# Designing a minibinder for a CENP-V/GFA domain-containing protein

The target is a CENP-V/GFA domain-containing protein from Pseudomonadota.

Target sequence: MKYQGSCHCGDISFTAEGELGSVMECNCSYCSRTGHQMWFIPRDKLDYALKGSLSTYRFNKHVIDHLFCARCGIGVFGMGKMPDGTPMAAINARCLDGVDLGAIKHTFYDGRSV

Starting binder: MSKRLKRLVEIMEIEVVEQLENAKRSGISPLEAYRRVKAFHERFVARIRREFSDEDKDELDRLFTILESAYYGMFFIIYYLHDDN

Computed backbone of the complex, before any changes:
């Protein structure tokens, strides 16, 4: 299925294609502040368009580009590669149009108690 | 999908998390840990195709797409987002 999404101001718009069966959340220092509900898809299933600018944030091992709208600040997706080189995108499902996130399975990873 | 298949999926998801956590605590490289869970997922897919051959093929393919997203995500969370090791 193909989904439409955007940041808040509309400067960043995108389509994401795949099977949205669940979203993932975690309590790492980044996710605990952003509240992203992540949906992982191959990078080639994400297409985006810019009327403005994306800003990039990196932390930890600096292997993931965390992309957010330069104007409204909304994080739309992350990009990186699996260790075998497979390009992946982590979609912020909160940015998807017409998706009832309350009706989707949520998997929470508690990395703090491991 | 059947109750048995749903249960097997839940067990598989738990095992993926346990494999990744154990590998990280043991200092296993991200590449080796990823190869292990990818191989585990591939064996799981083969098992389900064999044992649930009477299920709708398109529904199984949708399930496998969802599970592939899940193990990519769990690797990403455990190895890339959580900043220990």
């Amino acid at each position: 299925m193909k989904y439409q999404g955007s940041c808040h101001c509309g400067d960043i718009s995108f389509t994401a294609e795949g099977e949205l069966g669940s979203v993932m959340e975690c309590n790492c220092s980044y996710c605990s502040r952003t509240g992203h509900q992540m949906w992982f898809i191959p990078r080639d299933k994400l297409d985006y368009a810019l009327k403005g600018s994306l800003s990039t944030y990196r932390f930890n091992k600096h292997v993931i580009d965390h992309l957010f709208c330069a104007r409204c600040g909304i994080g739309v997706f992350g990009m990186g590669k699996m260790p075998d080189g497979t390009p992946m995108a982590a979609i912020n499902a909160r940015c998807l149009d017409g998706v009832d996130l309350g009706a989707i399975k949520h998997t929470f990873y508690d990395g703090r108690s491991v | 999908m059947s109750k048995r298949l749903k249960r097997l999926v839940e067990i598989m998801e738990i095992e993926v998390v346990e494999q990744l956590e154990n590998a990280k605590r043991s200092g296993i490289s991200p590449l080796e840990a990823y190869r292990r869970v990818k191989a585990f997922h591939e064996r799981f897919v083969a098992r389900i195709r064999r044992e649930f051959s009477d299920e709708d093929k398109d529904e199984l393919d949708r399930l496998f797409t969802i599970l592939e997203s899940a193990y990519y995500g769990m690797f990403f969370i455990i190895y890339y987002l959580h900043d220990d090791n």

All structures, and the effects of all sequence changes, come from a structure prediction model rather than from measurement.

## Polar contacts along the helices

Problem: Binder Glu21 (helix 1) hydrogen-bonds to target Tyr109, and Ser69 (helix 3) to the backbone of target Phe40. What follows from arginine in place of Glu21 and valine in place of Ser69?

Solution: The design ranks lower, so the starting binder stays. Both new residues touch the old partners without hydrogen bonding, and either loss may matter.

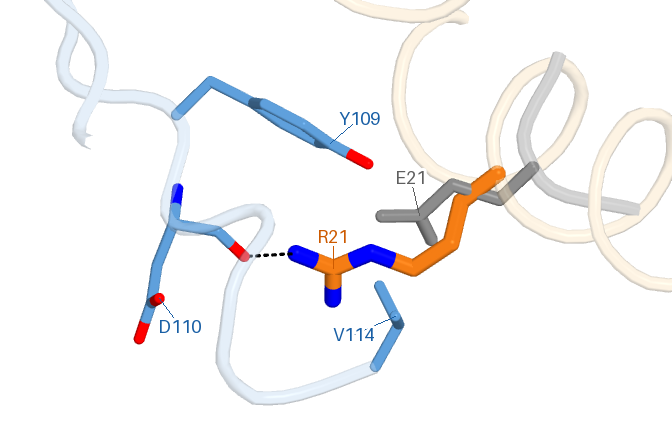
Arginine in place of Glu21, near target Tyr109 and Val114, with the old side chain gray, the new orange and target residues blue. In every panel, a dashed line is a polar contact in that particular model; a bond that most other predictions lack is treated as absent in the text.

Problem: Lys38 (helix 2) forms a salt bridge with target Asp84, while Tyr79 (helix 3) grazes target Lys61. How do glutamate in place of Lys38 and phenylalanine in place of Tyr79 fare?

Solution: The ranking hardly moves, and neither swap is kept. Phe79 remains peripheral, and Glu38 puts like charges together, suggesting that this bridge is dispensable.

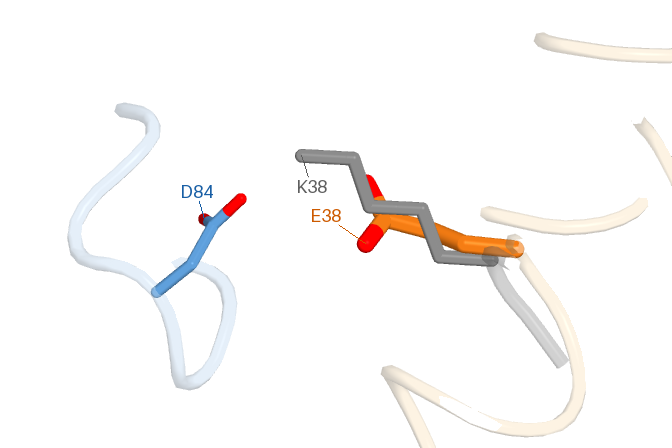
Glutamate in place of Lys38, near target Asp84.

## Helix 3 and the tail

Problem: In helix 3, Ile66 touches target Glu19 and Gly21, and Phe76 meets target Phe40, Ile64 and Met82. What about methionine in place of Ile66 and glutamine in place of Phe76?

Solution: The modelled interface deteriorates. Met66 loses Glu19 and Gln76 loses Ile64; a polar amide probably suits that hydrophobic patch poorly.

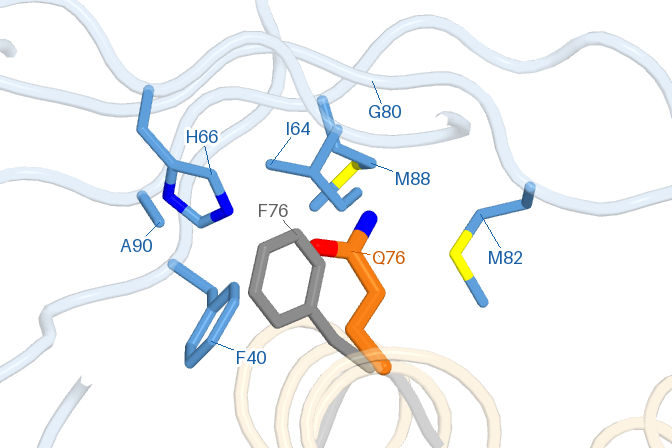
Glutamine in place of Phe76, near target Phe40, Ile64 and Met82.

Problem: His82, in the binder's tail, touches target Asn27, Cys28, Tyr109 and Gly111. What happens with glutamine in place of His82 and valine in place of Phe76?

Solution: The design ranks about level and is not adopted. Gln82 retains Tyr109 and adds a backbone hydrogen bond to target Asn60. Val76 keeps phenylalanine's partners, so hydrophobicity may matter more than a ring.

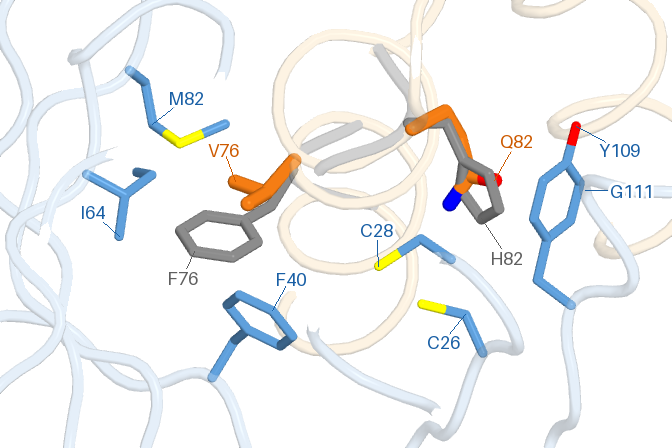
Glutamine in place of His82 and valine in place of Phe76, near target Cys28, Phe40, Ile64 and Tyr109.

Problem: Arg25 (helix 1) brushes target Val114. Tyr80 (helix 3) rests against target Val63 and Ile64 and hydrogen-bonds to target Asn60 and Lys81. How do lysine in place of Arg25 and arginine in place of Tyr80 compare?

Solution: This design ranks far lower. Lys25 has no lasting contact, and Arg80 retains only Val63. Since Arg25 contributed little contact, losing tyrosine is the likelier cause.

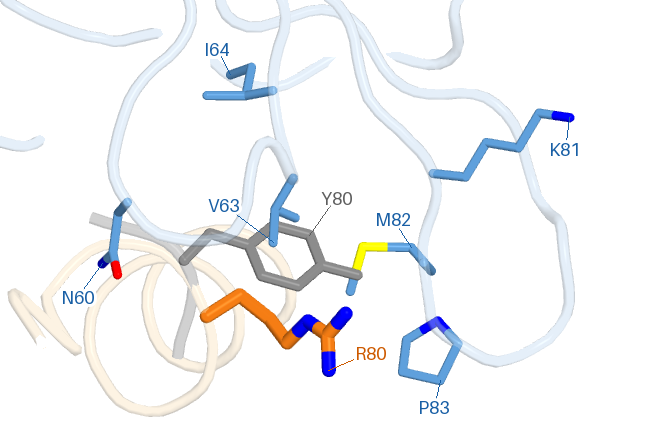
Arginine in place of Tyr80, near target Asn60, Val63, Ile64 and Lys81.

Problem: Tyr72 (helix 3) lies against target Met82 and Met88, and the tail's Asp83 against target Asn60. What comes of tryptophan in place of Tyr72 and proline in place of Asp83?

Solution: The modelled interface improves, making this the best design so far, and both swaps carry forward. Trp72 contacts target Ile41, Pro42 and Met82, while binder Pro83 only skims Asn60. The larger ring may cover more nonpolar surface, though proline could also help by stiffening the tail.

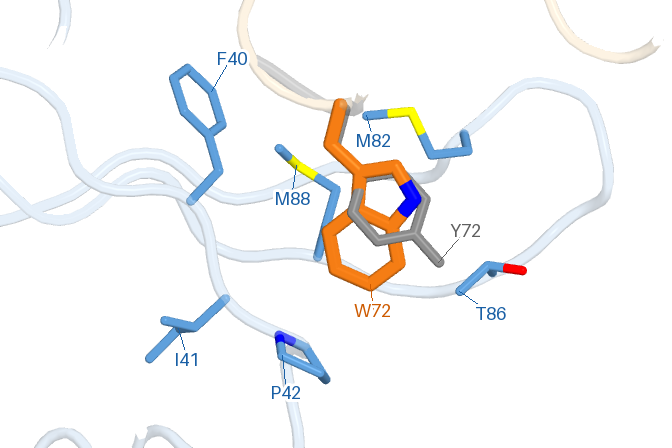
Tryptophan in place of Tyr72, near target Ile41, Pro42, Met82 and Met88.

Problem: Ser69 bonds to target Phe40, and His82 now touches target Cys28, Asn60, Tyr109 and Gly111. What about valine in place of Ser69 and methionine in place of His82?

Solution: The pair ranks lower. The methionine preserves histidine's contacts, but valine cannot make serine's hydrogen bond, which again looks important.

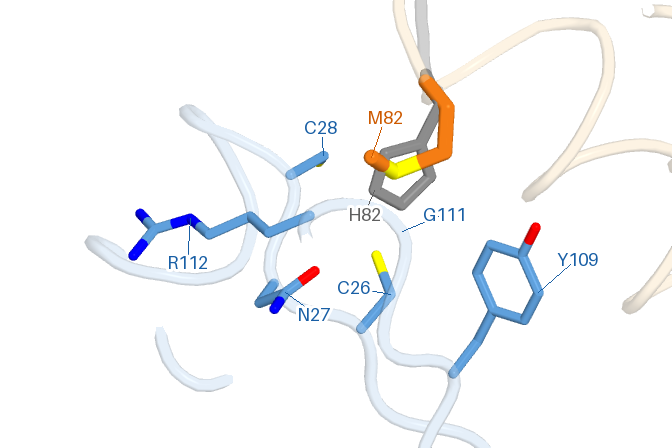
Methionine in place of His82, near target Cys28, Tyr109 and Gly111.

Problem: Arg62 (helix 3) touches target Glu19, and Tyr80 meets target Asn60, Val63 and Ile64. How do valine in place of Arg62 and methionine in place of Tyr80 fare?

Solution: The modelled interface deteriorates. Val62 still touches Glu19, but Met80 holds only Val63, suggesting that a flexible hydrophobic chain cannot replace the ring.

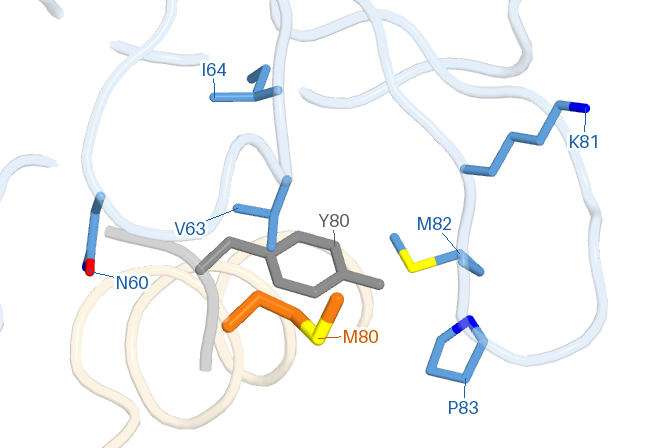
Methionine in place of Tyr80, near target Asn60, Val63 and Ile64.

## Around the target's strands and loops

Problem: Glu21 bonds to target Tyr109, and Tyr34 (helix 2) covers target Met82, Pro83 and Asp84. What follows from serine in place of Glu21 and threonine in place of Tyr34?

Solution: A lower ranking results. Ser21 scarcely reaches Tyr109 and Thr34 loses Asp84, so both may be too short.

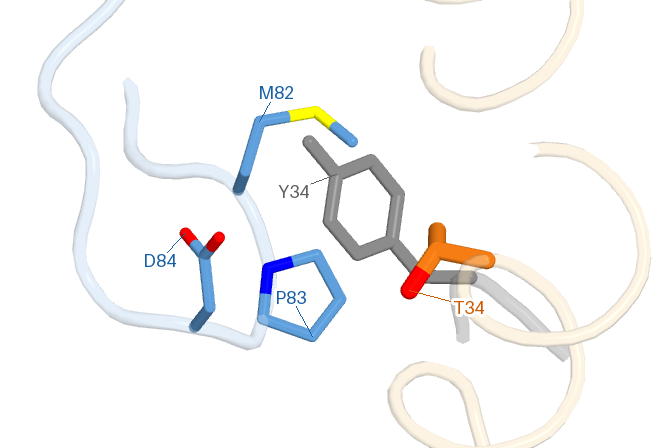
Threonine in place of Tyr34, near target Met82, Pro83 and Asp84.

Problem: Trp72 contacts target Ile41, Pro42 and Met82, and Tyr80 target Asn60, Val63 and Ile64. What about threonine in place of Trp72 and glutamate in place of Tyr80?

Solution: The design ranks lower. Thr72 trades Ile41 and Pro42 for target Met88, and Glu80 loses Ile64. Reduced nonpolar coverage at either site could be responsible.

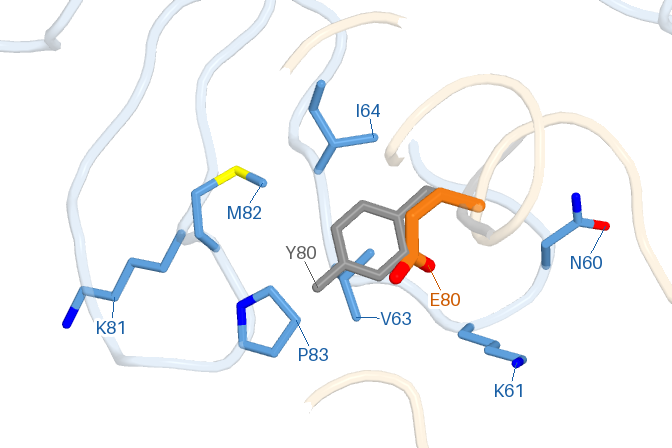
Glutamate in place of Tyr80, near target Asn60, Val63 and Ile64.

Problem: In helix 3, Met74 touches target Met24 and Tyr109, and Ile78 also meets Tyr109. What happens with serine in place of Met74 and tyrosine in place of Ile78?

Solution: The ranking is essentially unchanged, and neither swap is kept. Ser74 hydrogen-bonds to Tyr109, and Tyr78 extends to target Gly111 and Val114. These gains may offset the loss of Met24 and of Glu21's bond to Tyr109.

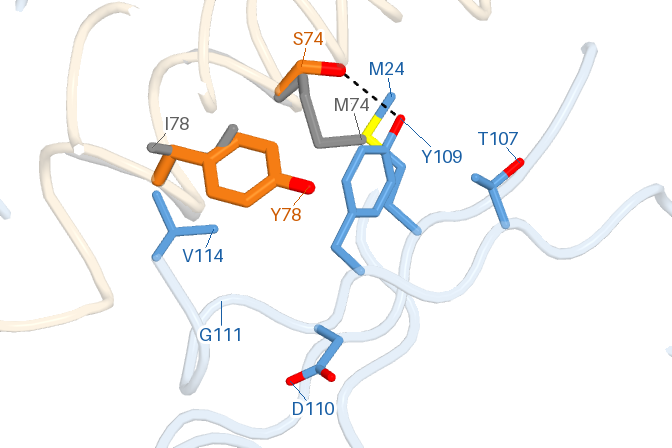
Serine in place of Met74 and tyrosine in place of Ile78, near target Met24, Tyr109 and Val114.

Problem: Glu21 touches target Tyr109 and Val114, and binder Pro83 skims target Asn60. How do lysine in place of Glu21 and glycine in place of Pro83 compare?

Solution: The modelled interface deteriorates. Lys21 keeps only an unbonded contact with Tyr109, while Gly83 remains marginal. The missing hydrogen bond or a looser tail may explain it.

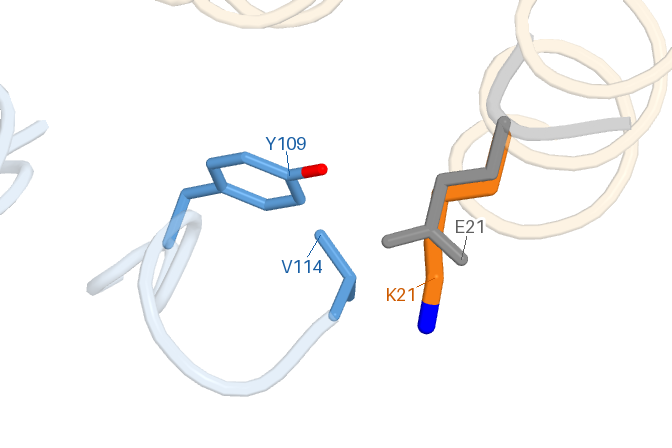
Lysine in place of Glu21, near target Tyr109 and Val114.

Problem: Pro30 (helix 2) grazes target Pro83, and His82 contacts target Cys28, Asn60, Tyr109 and Gly111. What comes of aspartate in place of Pro30 and asparagine in place of His82?

Solution: The design ranks higher and becomes the best design so far, with both swaps retained. Asp30 forms a salt bridge with target Lys61, which binder Asp84 releases, while Asn82 keeps only Tyr109. The new charge pairing may help, but neither swap is tested alone.

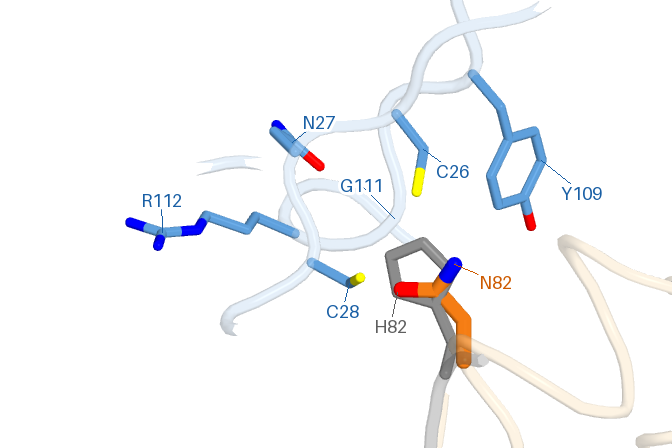
Asparagine in place of His82, near target Cys28, Tyr109 and Gly111.

Problem: Met74 now touches target Met24 and Thr107, and Tyr79 grazes target Lys61. What about phenylalanine in place of Met74 and tryptophan in place of Tyr79?

Solution: This pair ranks lower. The larger side chains gain no partners, while Asp30's salt bridge and Tyr80's contact with target Ile64 disappear, perhaps through crowding.

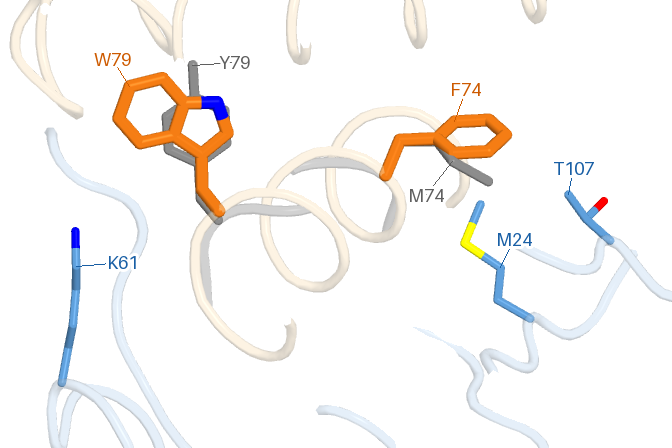
Phenylalanine in place of Met74 and tryptophan in place of Tyr79, near target Met24, Lys61 and Thr107.

Problem: Glu21 bonds to target Tyr109, and Phe75 (helix 3) rests on target Pro83. What follows from lysine in place of Glu21 and methionine in place of Phe75?

Solution: The modelled interface deteriorates. Met75 adds target Met82, but Lys21 makes no hydrogen bond, and the salt bridges from Asp30 and Lys38 vanish. The polar losses probably outweigh the added packing.

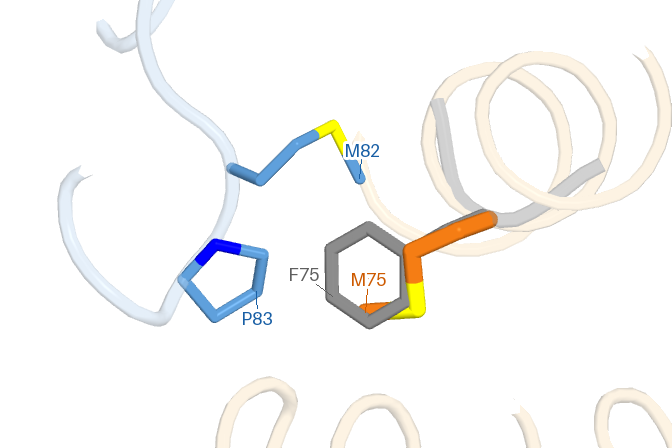
Methionine in place of Phe75, near target Met82 and Pro83.

Problem: Glu13 (helix 1) pairs with target Lys105, and Leu31 (helix 2) touches target Pro83 and Asp84. How do serine in place of Glu13 and phenylalanine in place of Leu31 fare?

Solution: The result ranks lower. Ser13 loses steady contact, Phe31 keeps only Pro83, and Asp30 leaves target Lys61. The lost charge pairs are a plausible cause.

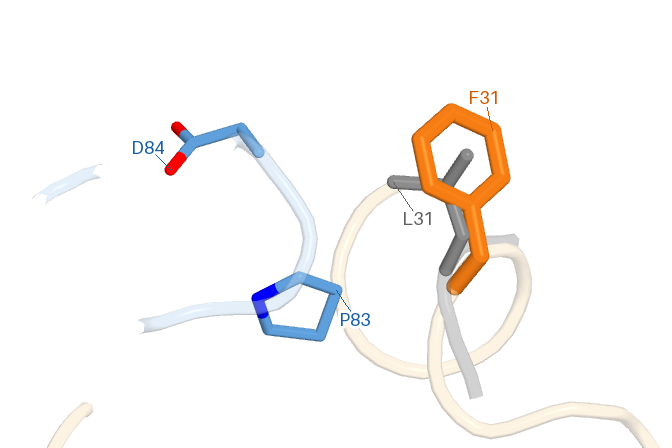
Phenylalanine in place of Leu31, near target Pro83 and Asp84.

Problem: Phe76 sits among target Phe40, Ile64, Met88 and Ala90, and Asn82 touches target Tyr109. What happens with lysine in place of Phe76 and aspartate in place of Asn82?

Solution: The modelled interface deteriorates sharply. Lys76 hydrogen-bonds to the backbone of target Lys81 but loses Met88 and Ala90, while Asp82 leaves Tyr109. Putting a charge in the hydrophobic patch is probably costly, though both swaps may contribute.

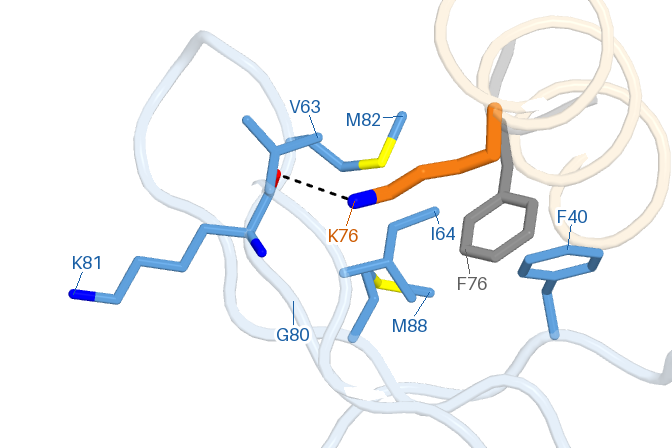
Lysine in place of Phe76, near target Phe40, Ile64, Lys81 and Met88.

## The whole interface

The best design overall carries Asp30, Trp72, Asn82 and Pro83. It ranks above the start, and its interface is confidently predicted.

Final binder: MSKRLKRLVEIMEIEVVEQLENAKRSGISDLEAYRRVKAFHERFVARIRREFSDEDKDELDRLFTILESAYWGMFFIIYYLNPDN

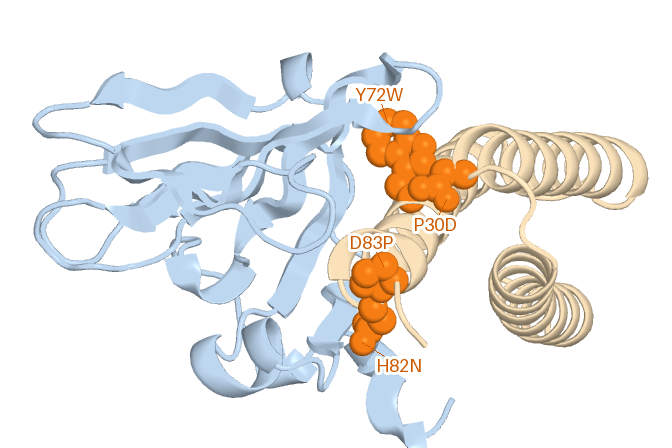
The final complex, with the target pale blue, the binder pale orange and side chains that differ from the start as orange spheres.

Because swaps come in pairs, individual credit is uncertain. The predictions favor a hydrophobic face on helix 3: tryptophan at 72 beside target Ile41, Pro42 and Met82, a nonpolar residue at 76 against target Phe40 and Ile64, and tyrosine at 80 over target Val63 and Ile64. Binder Ile77 and Leu81, never varied, extend this face over target Cys26 and Met38.

Around it, they favor Ser69 bonding to the target's Phe40 backbone, Glu21 bonding to target Tyr109, and acidic residues at 13 and 30 facing target Lys105 and Lys61. Tyr34 and Leu31 cover the target's Pro83 and Asp84, and the preferred tail has asparagine at 82 and proline at 83.

The predictions argue against polar or charged side chains at 76, replacing Tyr80 or Glu21, removing the hydroxyl at 69, and enlarging 74 and 79 together.